# An antibody Fv against ribosome silencing factor

Target, ribosome silencing factor from Succinivibrio: MQTENHNTENLLERCLSILSDSKAHDIVNIDVSKASSLCDNAVICTGTSNRHVSAIAKRLEDKLYEYGYKHITLSGEQTGEWVIADLGEVMVHIMQDEVRRRYELDDLFNCMALGEA

Starting Fv, numbered sequentially along its heavy (H:) and light (L:) chains: VH: QVQLPESGPRLVKPSETLSLTCSVSGESISSVKLLWTWIRQHPGKGLEWIGNIRASGNTYYSPSLKTRLTISIDTSKNQFYLRLNSATAADTAVYYCARDYVGLDRRGTLIHRMDVWGQGTTVTVSS VL: DIVMTQSPLSLPVTPGEPASISCRSSQSLLLIADRNMLDWYLQKPGQSPQLLIYLASNRFSGVPDRFSGSGSGTYFTLKISRVEAEDVGVYYCMQNYQEPDTFGQGTKVEIK

Co-folded model of the target and the binder:
């Protein structure tokens, strides 16, 4: 495979750009590669409403499909409370601020990343 | 192995402050994965959630109690506290502290459960 | 506040027979994917509550496999496939979807 590089850095950069273009707030990227066998990066961001959370997730899926990423799994998009987009090497968490603060997800993922050492 | 003994006065006079301590043993109170929670049970009644605190100091209080309620934490003593001002007979209950685990599984999905409870302490508000 | 309603409130049982307790919430407890924010607790006579089931269907460590939880959204069920004498006590459902956490009224299970 020589025509397109699908490594984590390219996927991550595209993901972050799409989230920013979708007006996601407080985008945080955490390297979890040493603690998780399932992905390299957890990306956390906030939407302003259930519909905005779902719209961010949908746009992320559509744009990444245009780049040729075929195995994208969304969970929770129908309610928009908290959506997980499983992109393989990158896992994206999209939620409202209240949910993010309640569970302190940024700290949980940072704790996970440090614990692999 | 984790234990959460509650302690404090068993008799409180009306209008005085109900003050309880939960002493955490067997693990650090400082974990980001843990909420430290107070729950009470009135005589012959069910369970009522009072509020919680994280090691960060963030609290959430039951709306019915929040004007009288303070929950605090002292990480150096591995303890967290309940303070309920202006006690009345309606505050007579068994008070429990509990550990609420909030963490991530290997896939990064939420696990949330209140998996350790103290044995409870009875507080009577009476003259 | 999310209202949790249990049924029945009293459940006399014969040892060896199945038992079923239901819990309804005033709003959906589905937070993410298959994560329904509902726990089941047992308070045995004279004891503090103990966790049986978390996230609607996950058995806590050390809980016998005769206990199972199911349901999603606003309706949940705890089942005991074969009731034993040590299963007597008050069973509570609880939601931790939204603070304040709220409990059902309790279901008293006793041997008839």
């Amino acid at each position: 495979m020589q025509t397109e590089n699908h490594n984590t850095e390219n996927l991550l950069e595209r993901c972050l750009s799409i989230l920013s273009d979708s007006k996601a707030h407080d985008i945080v990227n955490i390297d979890v590669s040493k603690a998780s066998s399932l992905c390299d990066n957890a990306v956390i961001c906030t939407g302003t409403s259930n519909r905005h959370v779902s719209a961010i997730a949908k746009r992320l899926e559509d744009k990444l499909y245009e780049y040729g990423y075929k195995h994208i799994t969304l969970s929770g998009e129908q309610t928009g409370e908290w959506v997980i987009a499983d992109l393989g090497e990158v896992m994206v968490h999209i939620m409202q601020d209240e949910v993010r603060r309640r569970y302190e997800l940024d700290d949980l993922f940072n704790c996970m990343a440090l614990g692999e050492a | 192995q984790v234990q959460l003994p509650e302690s404090g006065p068993r008799l409180v006079k009306p209008s005085e402050t109900l003050s309880l301590t939960c002493s955490v043993s067997g693990e650090s109170i400082s974990s980001v994965k843990l909420l430290w929670t107070w729950i009470r049970q009135h005589p012959g009644k069910g369970l009522e959630w009072i509020g919680n605190i994280r090691a960060s100091g963030n609290t959430y209080y039951s709306p019915s109690l929040k004007t009288r309620l303070t929950i605090s934490i002292d990480t150096s003593k591995n303890q967290f506290y309940l303070r309920l001002n202006s006690a009345t007979a309606a505050d007579t209950a068994v008070y429990y502290c509990a550990r609420d685990y909030v963490g991530l599984d290997r896939r990064g999905t939420l696990i949330h459960r209140m998996d350790v409870w103290g044995q409870g302490t009875t507080v009577t508000v009476s003259s | 506040d999310i209202v949790m309603t249990q049924s029945p409130l009293s459940l006399p049982v014969t040892p060896g027979e199945p038992a079923s307790i239901s819990c309804r919430s005033s709003q959906s407890l589905l937070l993410i994917a298959d994560r329904n924010m509902l726990d089941w607790y047992l308070q045995k006579p004279g004891q503090s509550p103990q966790l049986l089931i978390y996230l609607a269907s996950n058995r806590f460590s050390g809980v016998p496999d005769r206990f199972s939880g199911s349901g999603s959204g606003t309706y949940f069920t705890l089942k005991i496939s074969r009731v034993e004498a040590e299963d007597v006590g008050v069973y509570y459902c609880m939601q931790n979807y939204q603070e304040p956490d709220t409990f059902g009224q309790g279901t008293k299970v006793e041997i008839k």

All structures and binding outcomes described here were computed rather than measured.

## The target's D107, I84 and D86

Computationally, the binder carrying H:V32T bound less favorably than the starting design. In CDR-H1, the valine had rested against the target's D107 and C111, whereas the threonine variant could not be placed reliably on the target. Threonine has nearly the same shape but replaces a methyl with a hydroxyl, which suggested that this contact needed a nonpolar surface.

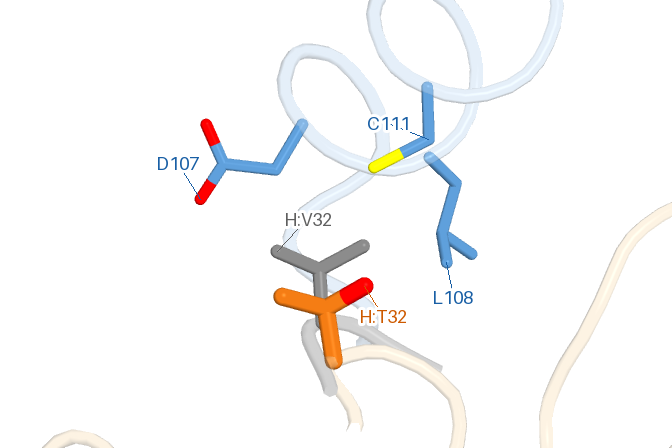
H:V32T beside target D107, L108 and C111, with the old side chain in gray, the new one in orange and target residues in blue. Only one of the repeated predictions is pictured each time, with dashes for its possible hydrogen bonds; the description keeps to bonds found in a majority of the models.

With L:I32M, the target was predicted to be held about as tightly as before. Both side chains at this CDR-L1 position lay against the target's W82 and I84. These hydrophobic strand residues apparently accommodated flexible methionine as readily as branched isoleucine.

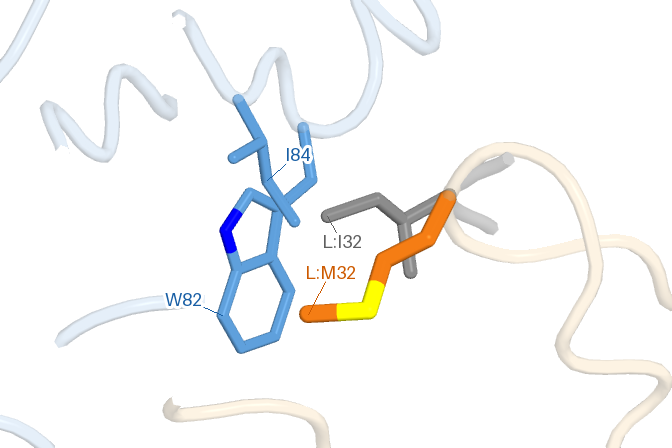
L:I32M with target W82 and I84.

In the model, H:R107K left the binder no better or worse at binding. The CDR-H3 lysine retained arginine's packing against target L38 but lost its salt bridge to target D86. Elsewhere, H:R54 and H:H112 stopped packing against target Y103. The salt bridge seemed dispensable, at least with a positive charge still present, and the starting design remained the current lead.

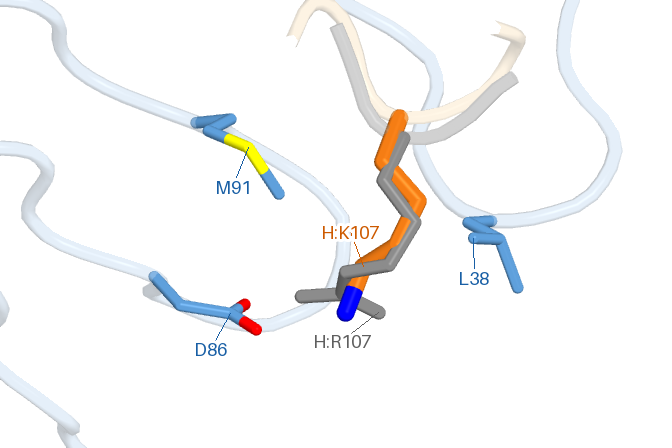
H:R107K with target L38, D86 and M91.

The L:I32V variant was predicted to gain affinity and became the current lead. Although one carbon smaller, valine still reached the target's W82 and I84. The backbone of H:R106 gained a hydrogen bond to target S36, while H:R54 and H:H112 lost their packing against target Y103. A small shift in how the loops settled may have helped, since the local contacts did not explain the gain.

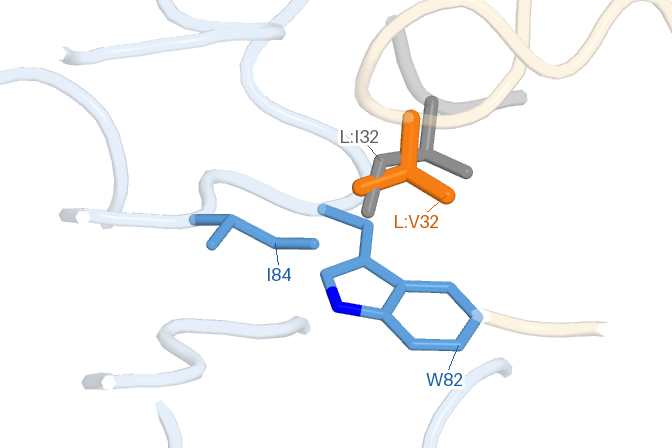
L:I32V with target W82 and I84.

## The target's R102 to F109 stretch and neighboring W82

Predicted binding under H:R54F was impaired. This CDR-H2 arginine had donated a hydrogen bond to the backbone of target R102 and formed a salt bridge with target E104. Phenylalanine could do neither, and simply lay against R102, Y103 and E104. L:Y97 also lost its backbone hydrogen bond to R102. New contacts, including a salt bridge from L:D101 to R102, apparently could not replace a positive charge beside the acidic E104.

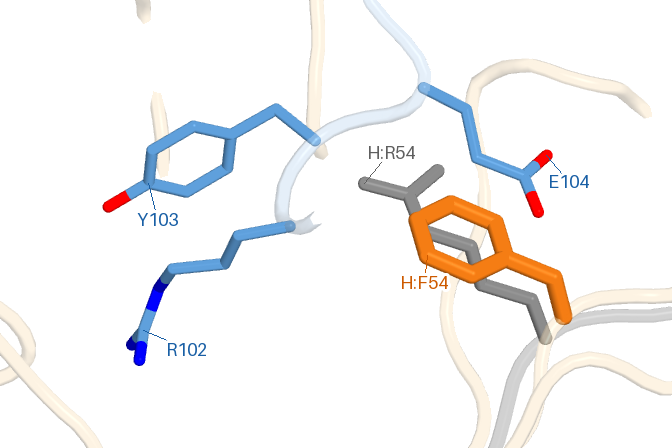
H:R54F with target R102, Y103 and E104.

When H:L110P was made, computed binding stayed about level. Proline preserved the leucine's contacts from CDR-H3 to the target's W82 and Y103, so a compact aliphatic ring seemed sufficient against these aromatics. H:L104 added packing against target W82 and L105, and L:L31 against E81, while H:K33 let go of target A117 and H:R106 of S36. The substitution was not retained.

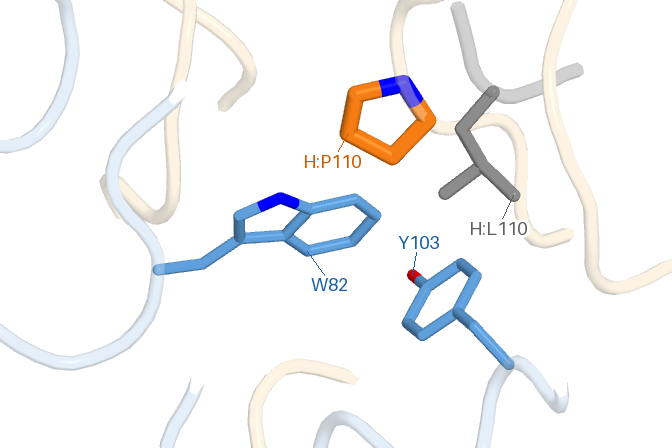
H:L110P with target W82 and Y103.

Computationally, the binder carrying H:V102Y compared unfavorably with the current lead. Valine and tyrosine both packed against target Y103 from this CDR-H3 position. The larger ring found no additional partner and may have been awkward to accommodate, but the contacts showed no clear cause.

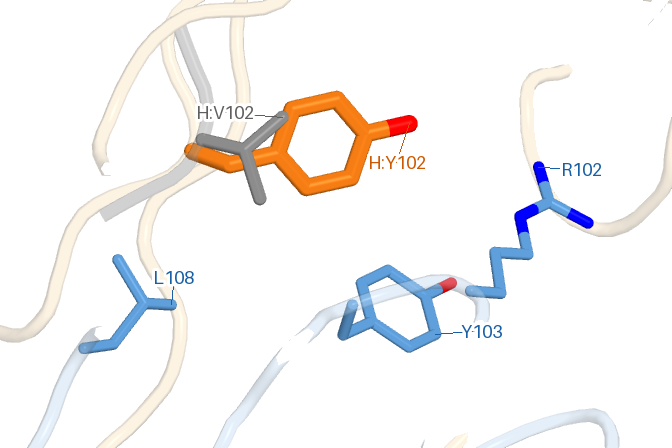
H:V102Y with target R102, Y103 and L108.

With H:L104Y, the target was expected to be held far more weakly. The leucine in CDR-H3 had nestled against the target's helical residues L108 and F109, and with tyrosine the model found no dependable binding arrangement. A rigid, hydroxyl-tipped ring probably fitted poorly into a hydrophobic site that suited leucine's branched shape.

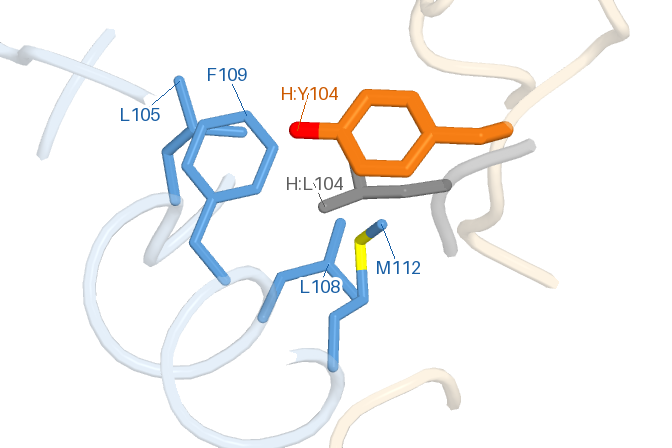
H:L104Y with target L105, L108, F109 and M112.

In the model, H:L110Y appeared to leave the binder worse at binding. Tyrosine kept the contacts with target W82 and Y103 and extended to L108, but H:V102 lost its packing against Y103. Since proline had been tolerated here, the likely difficulty was a bulky ring displacing its neighbors.

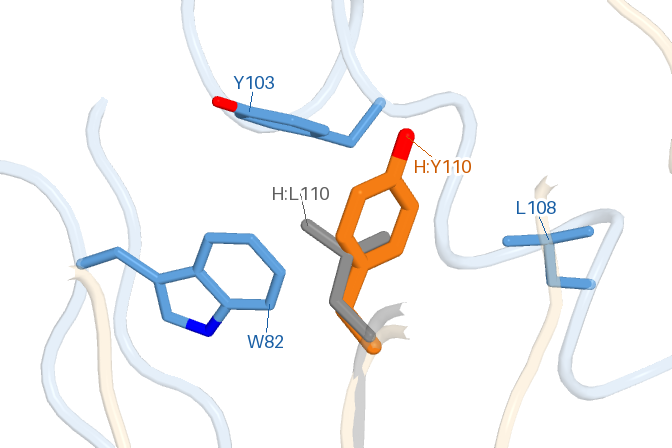
H:L110Y with target W82, Y103 and L108.

The L:Y97G variant was predicted to keep roughly the affinity of the current lead, which it did not replace. The CDR-L3 tyrosine had hydrogen-bonded to target R102 through its backbone, whereas glycine only grazed R102 and Y103. L:L31 lost its packing against target W82 and Y103, and L:V32 against I84. In possible compensation, L:A33 packed against I84 and formed a backbone hydrogen bond with W82, while the H:G108 backbone bonded to target H93.

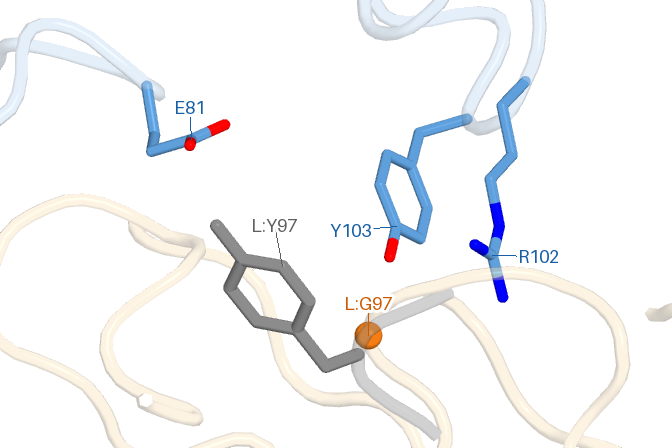
L:Y97G with target E81, R102 and Y103.

Modelled binding under H:R54Y was impaired. Unlike phenylalanine, tyrosine kept a hydrogen bond to the backbone of target R102, and it packed against Y103 and E104. H:Y60 and L:N96 also gained hydrogen bonds, to target R101 and Y103 respectively. Both aromatic replacements nevertheless lacked the salt bridge to E104, which pointed to charge as arginine's important contribution.

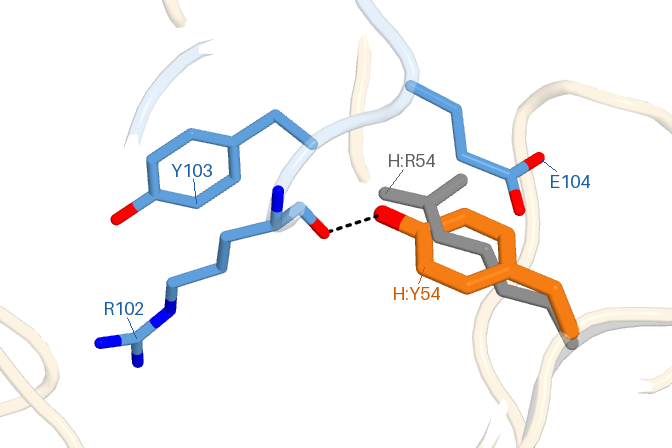
H:R54Y with target R102, Y103 and E104.

When H:S56L was introduced, predicted binding went down. The CDR-H2 serine had hydrogen-bonded to target E104, while leucine, with no hydroxyl to offer, made no lasting contact with the target. The H:R54 salt bridge to E104 and the H:V102 contact with target Y103 also disappeared, although H:G108 gained a backbone hydrogen bond to target H93. Serine and arginine thus seemed to secure the glutamate together.

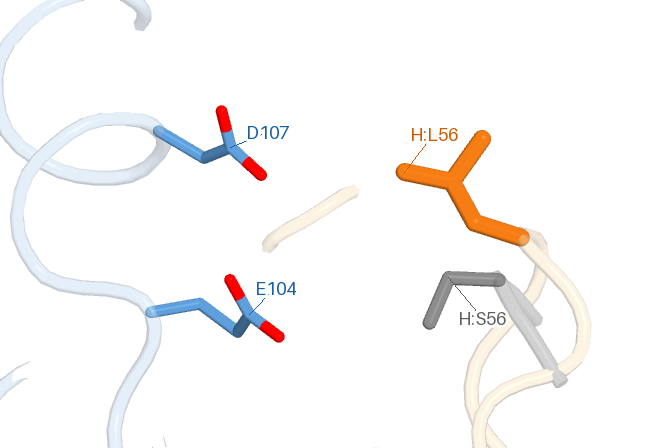
H:S56L with target E104 and D107.

## The target's W82, Y103 and F109

Computationally, the binder carrying L:V32Y bound comparably to the current lead, and valine was kept. Tyrosine occupied the same site against target W82 and I84. H:R54 and H:L104 gained packing against target Y103 and M112 respectively, while L:L31 lost its contact with Y103. This tolerance for a large ring argued against small size alone as the reason for valine's earlier advantage.

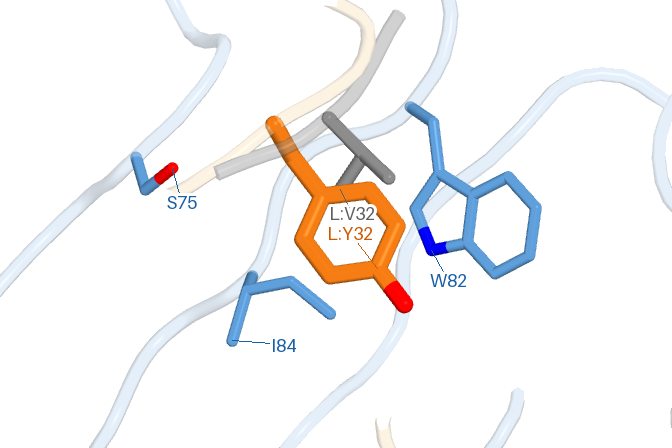
L:V32Y with target S75, W82 and I84.

With H:H112M, the target was predicted to be held more tightly, and this variant became the current lead. Histidine and methionine each merely brushed target Y103 from CDR-H3, and H:V102 lost its packing against that residue. The contacts therefore did not account for the improvement. A flexible, nonpolar side chain may have supported the loop better than the polar imidazole.

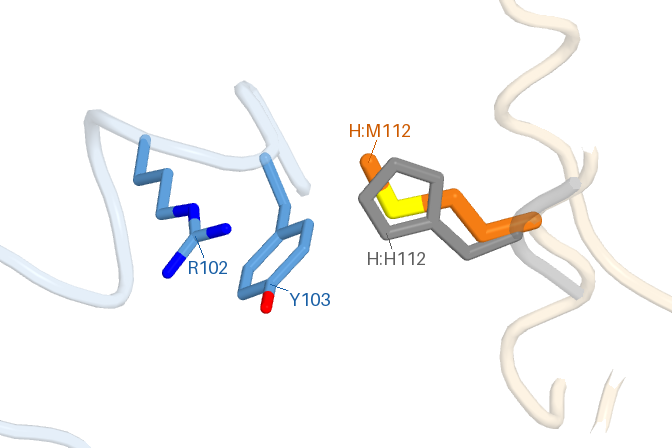
H:H112M with target R102 and Y103.

In the model, H:L104F left the binder far worse at binding. Phenylalanine touched target L108 and F109, as leucine had, and also reached M112. Elsewhere, CDR-L1 gained packing against target S75, T79 and E81, while H:K33 lost hydrogen bonds to the backbone of target E116 and A117, and H:R106 lost its bond to S36. Because both aromatics fared so poorly here, ring size or shape was a likelier cause than tyrosine's hydroxyl.

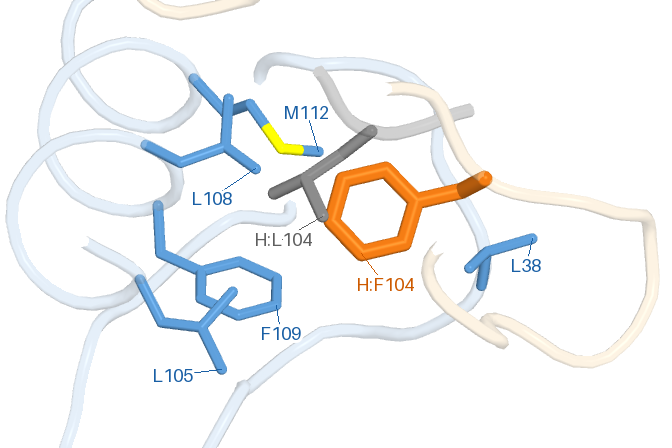
H:L104F with target L38, L105, L108, F109 and M112.

## Around the target's R101 and R102

The H:Y60F variant was predicted to lose affinity. The CDR-H2 tyrosine had only lightly touched target R101 and R102, and phenylalanine maintained no target contact. The decline came despite new packing by H:M112 against target Y103 and L:Y97 against E81, and a salt bridge from L:D101 to R102. As only a hydroxyl was removed, that group probably helped position the ring at this polar edge.

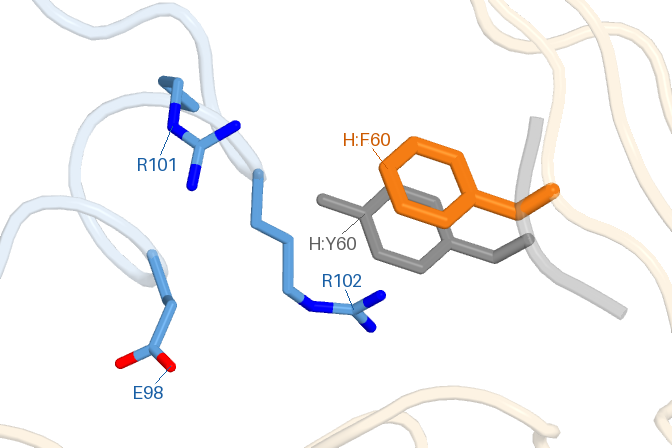
H:Y60F with target E98, R101 and R102.

Predicted binding under L:D101Y was improved, and the substitution was carried forward. The CDR-L3 aspartate had made only glancing contact with target R102, and tyrosine had no persistent target partner. L:N96 and L:Y97 lost backbone hydrogen bonds to R102, while H:R107 gained packing against target M91 and a hydrogen bond to the backbone of G88. Any benefit was therefore probably indirect, perhaps through a change in how the binder was seated.

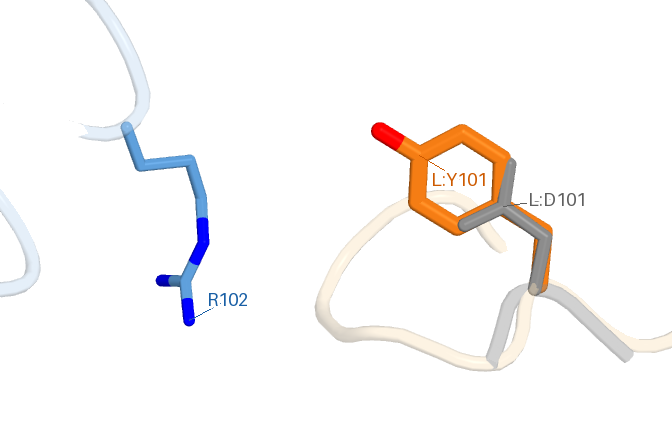
L:D101Y with target R102.

## The assembled interface

The best design combined L:I32V, H:H112M and L:D101Y. It was predicted to bind far better than the starting design, with a confidently modelled interface.

Its sequence: VH: QVQLPESGPRLVKPSETLSLTCSVSGESISSVKLLWTWIRQHPGKGLEWIGNIRASGNTYYSPSLKTRLTISIDTSKNQFYLRLNSATAADTAVYYCARDYVGLDRRGTLIMRMDVWGQGTTVTVSS VL: DIVMTQSPLSLPVTPGEPASISCRSSQSLLLVADRNMLDWYLQKPGQSPQLLIYLASNRFSGVPDRFSGSGSGTYFTLKISRVEAEDVGVYYCMQNYQEPYTFGQGTKVEIK

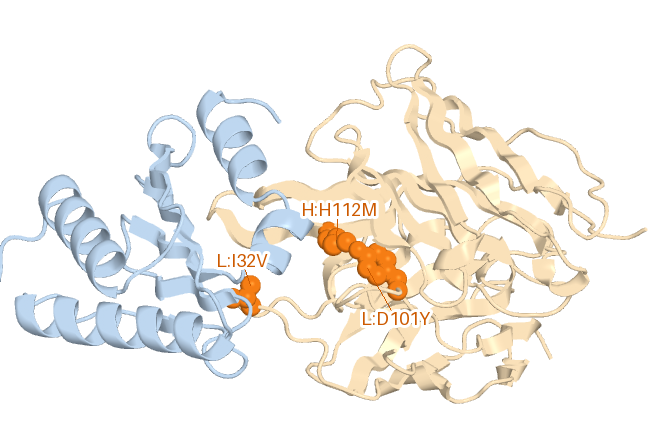
The whole final complex, with the target in pale blue, the binder in pale orange and side chains that differ from the start as orange spheres.

The predictions favored aliphatic side chains against the target's hydrophobic surface: H:L104 against L108 and F109, H:V32 against D107 and C111, and leucine or proline at H:110 against W82 and Y103. The target's W82 and I84, covered by L:L31 and L:V32, were more permissive, accepting either valine or tyrosine at L:32.

On the polar side, the predictions favored a positive charge at H:54 and a small hydrogen-bond donor at H:56, both serving target E104, along with the H:Y60 hydroxyl near R102. H:R107 paired with target D86, although lysine had been tolerated, and L:E99 paired with R102 in the final model. Methionine at H:112 and tyrosine at L:101 were preferred despite little direct contact.

The changes to avoid, according to the predictions, were aromatic rings at H:54, H:102, H:110 and above all H:104, threonine at H:32, and removal of the hydroxyls at H:56 and H:60. Reaching more target residues did not in itself improve computed binding.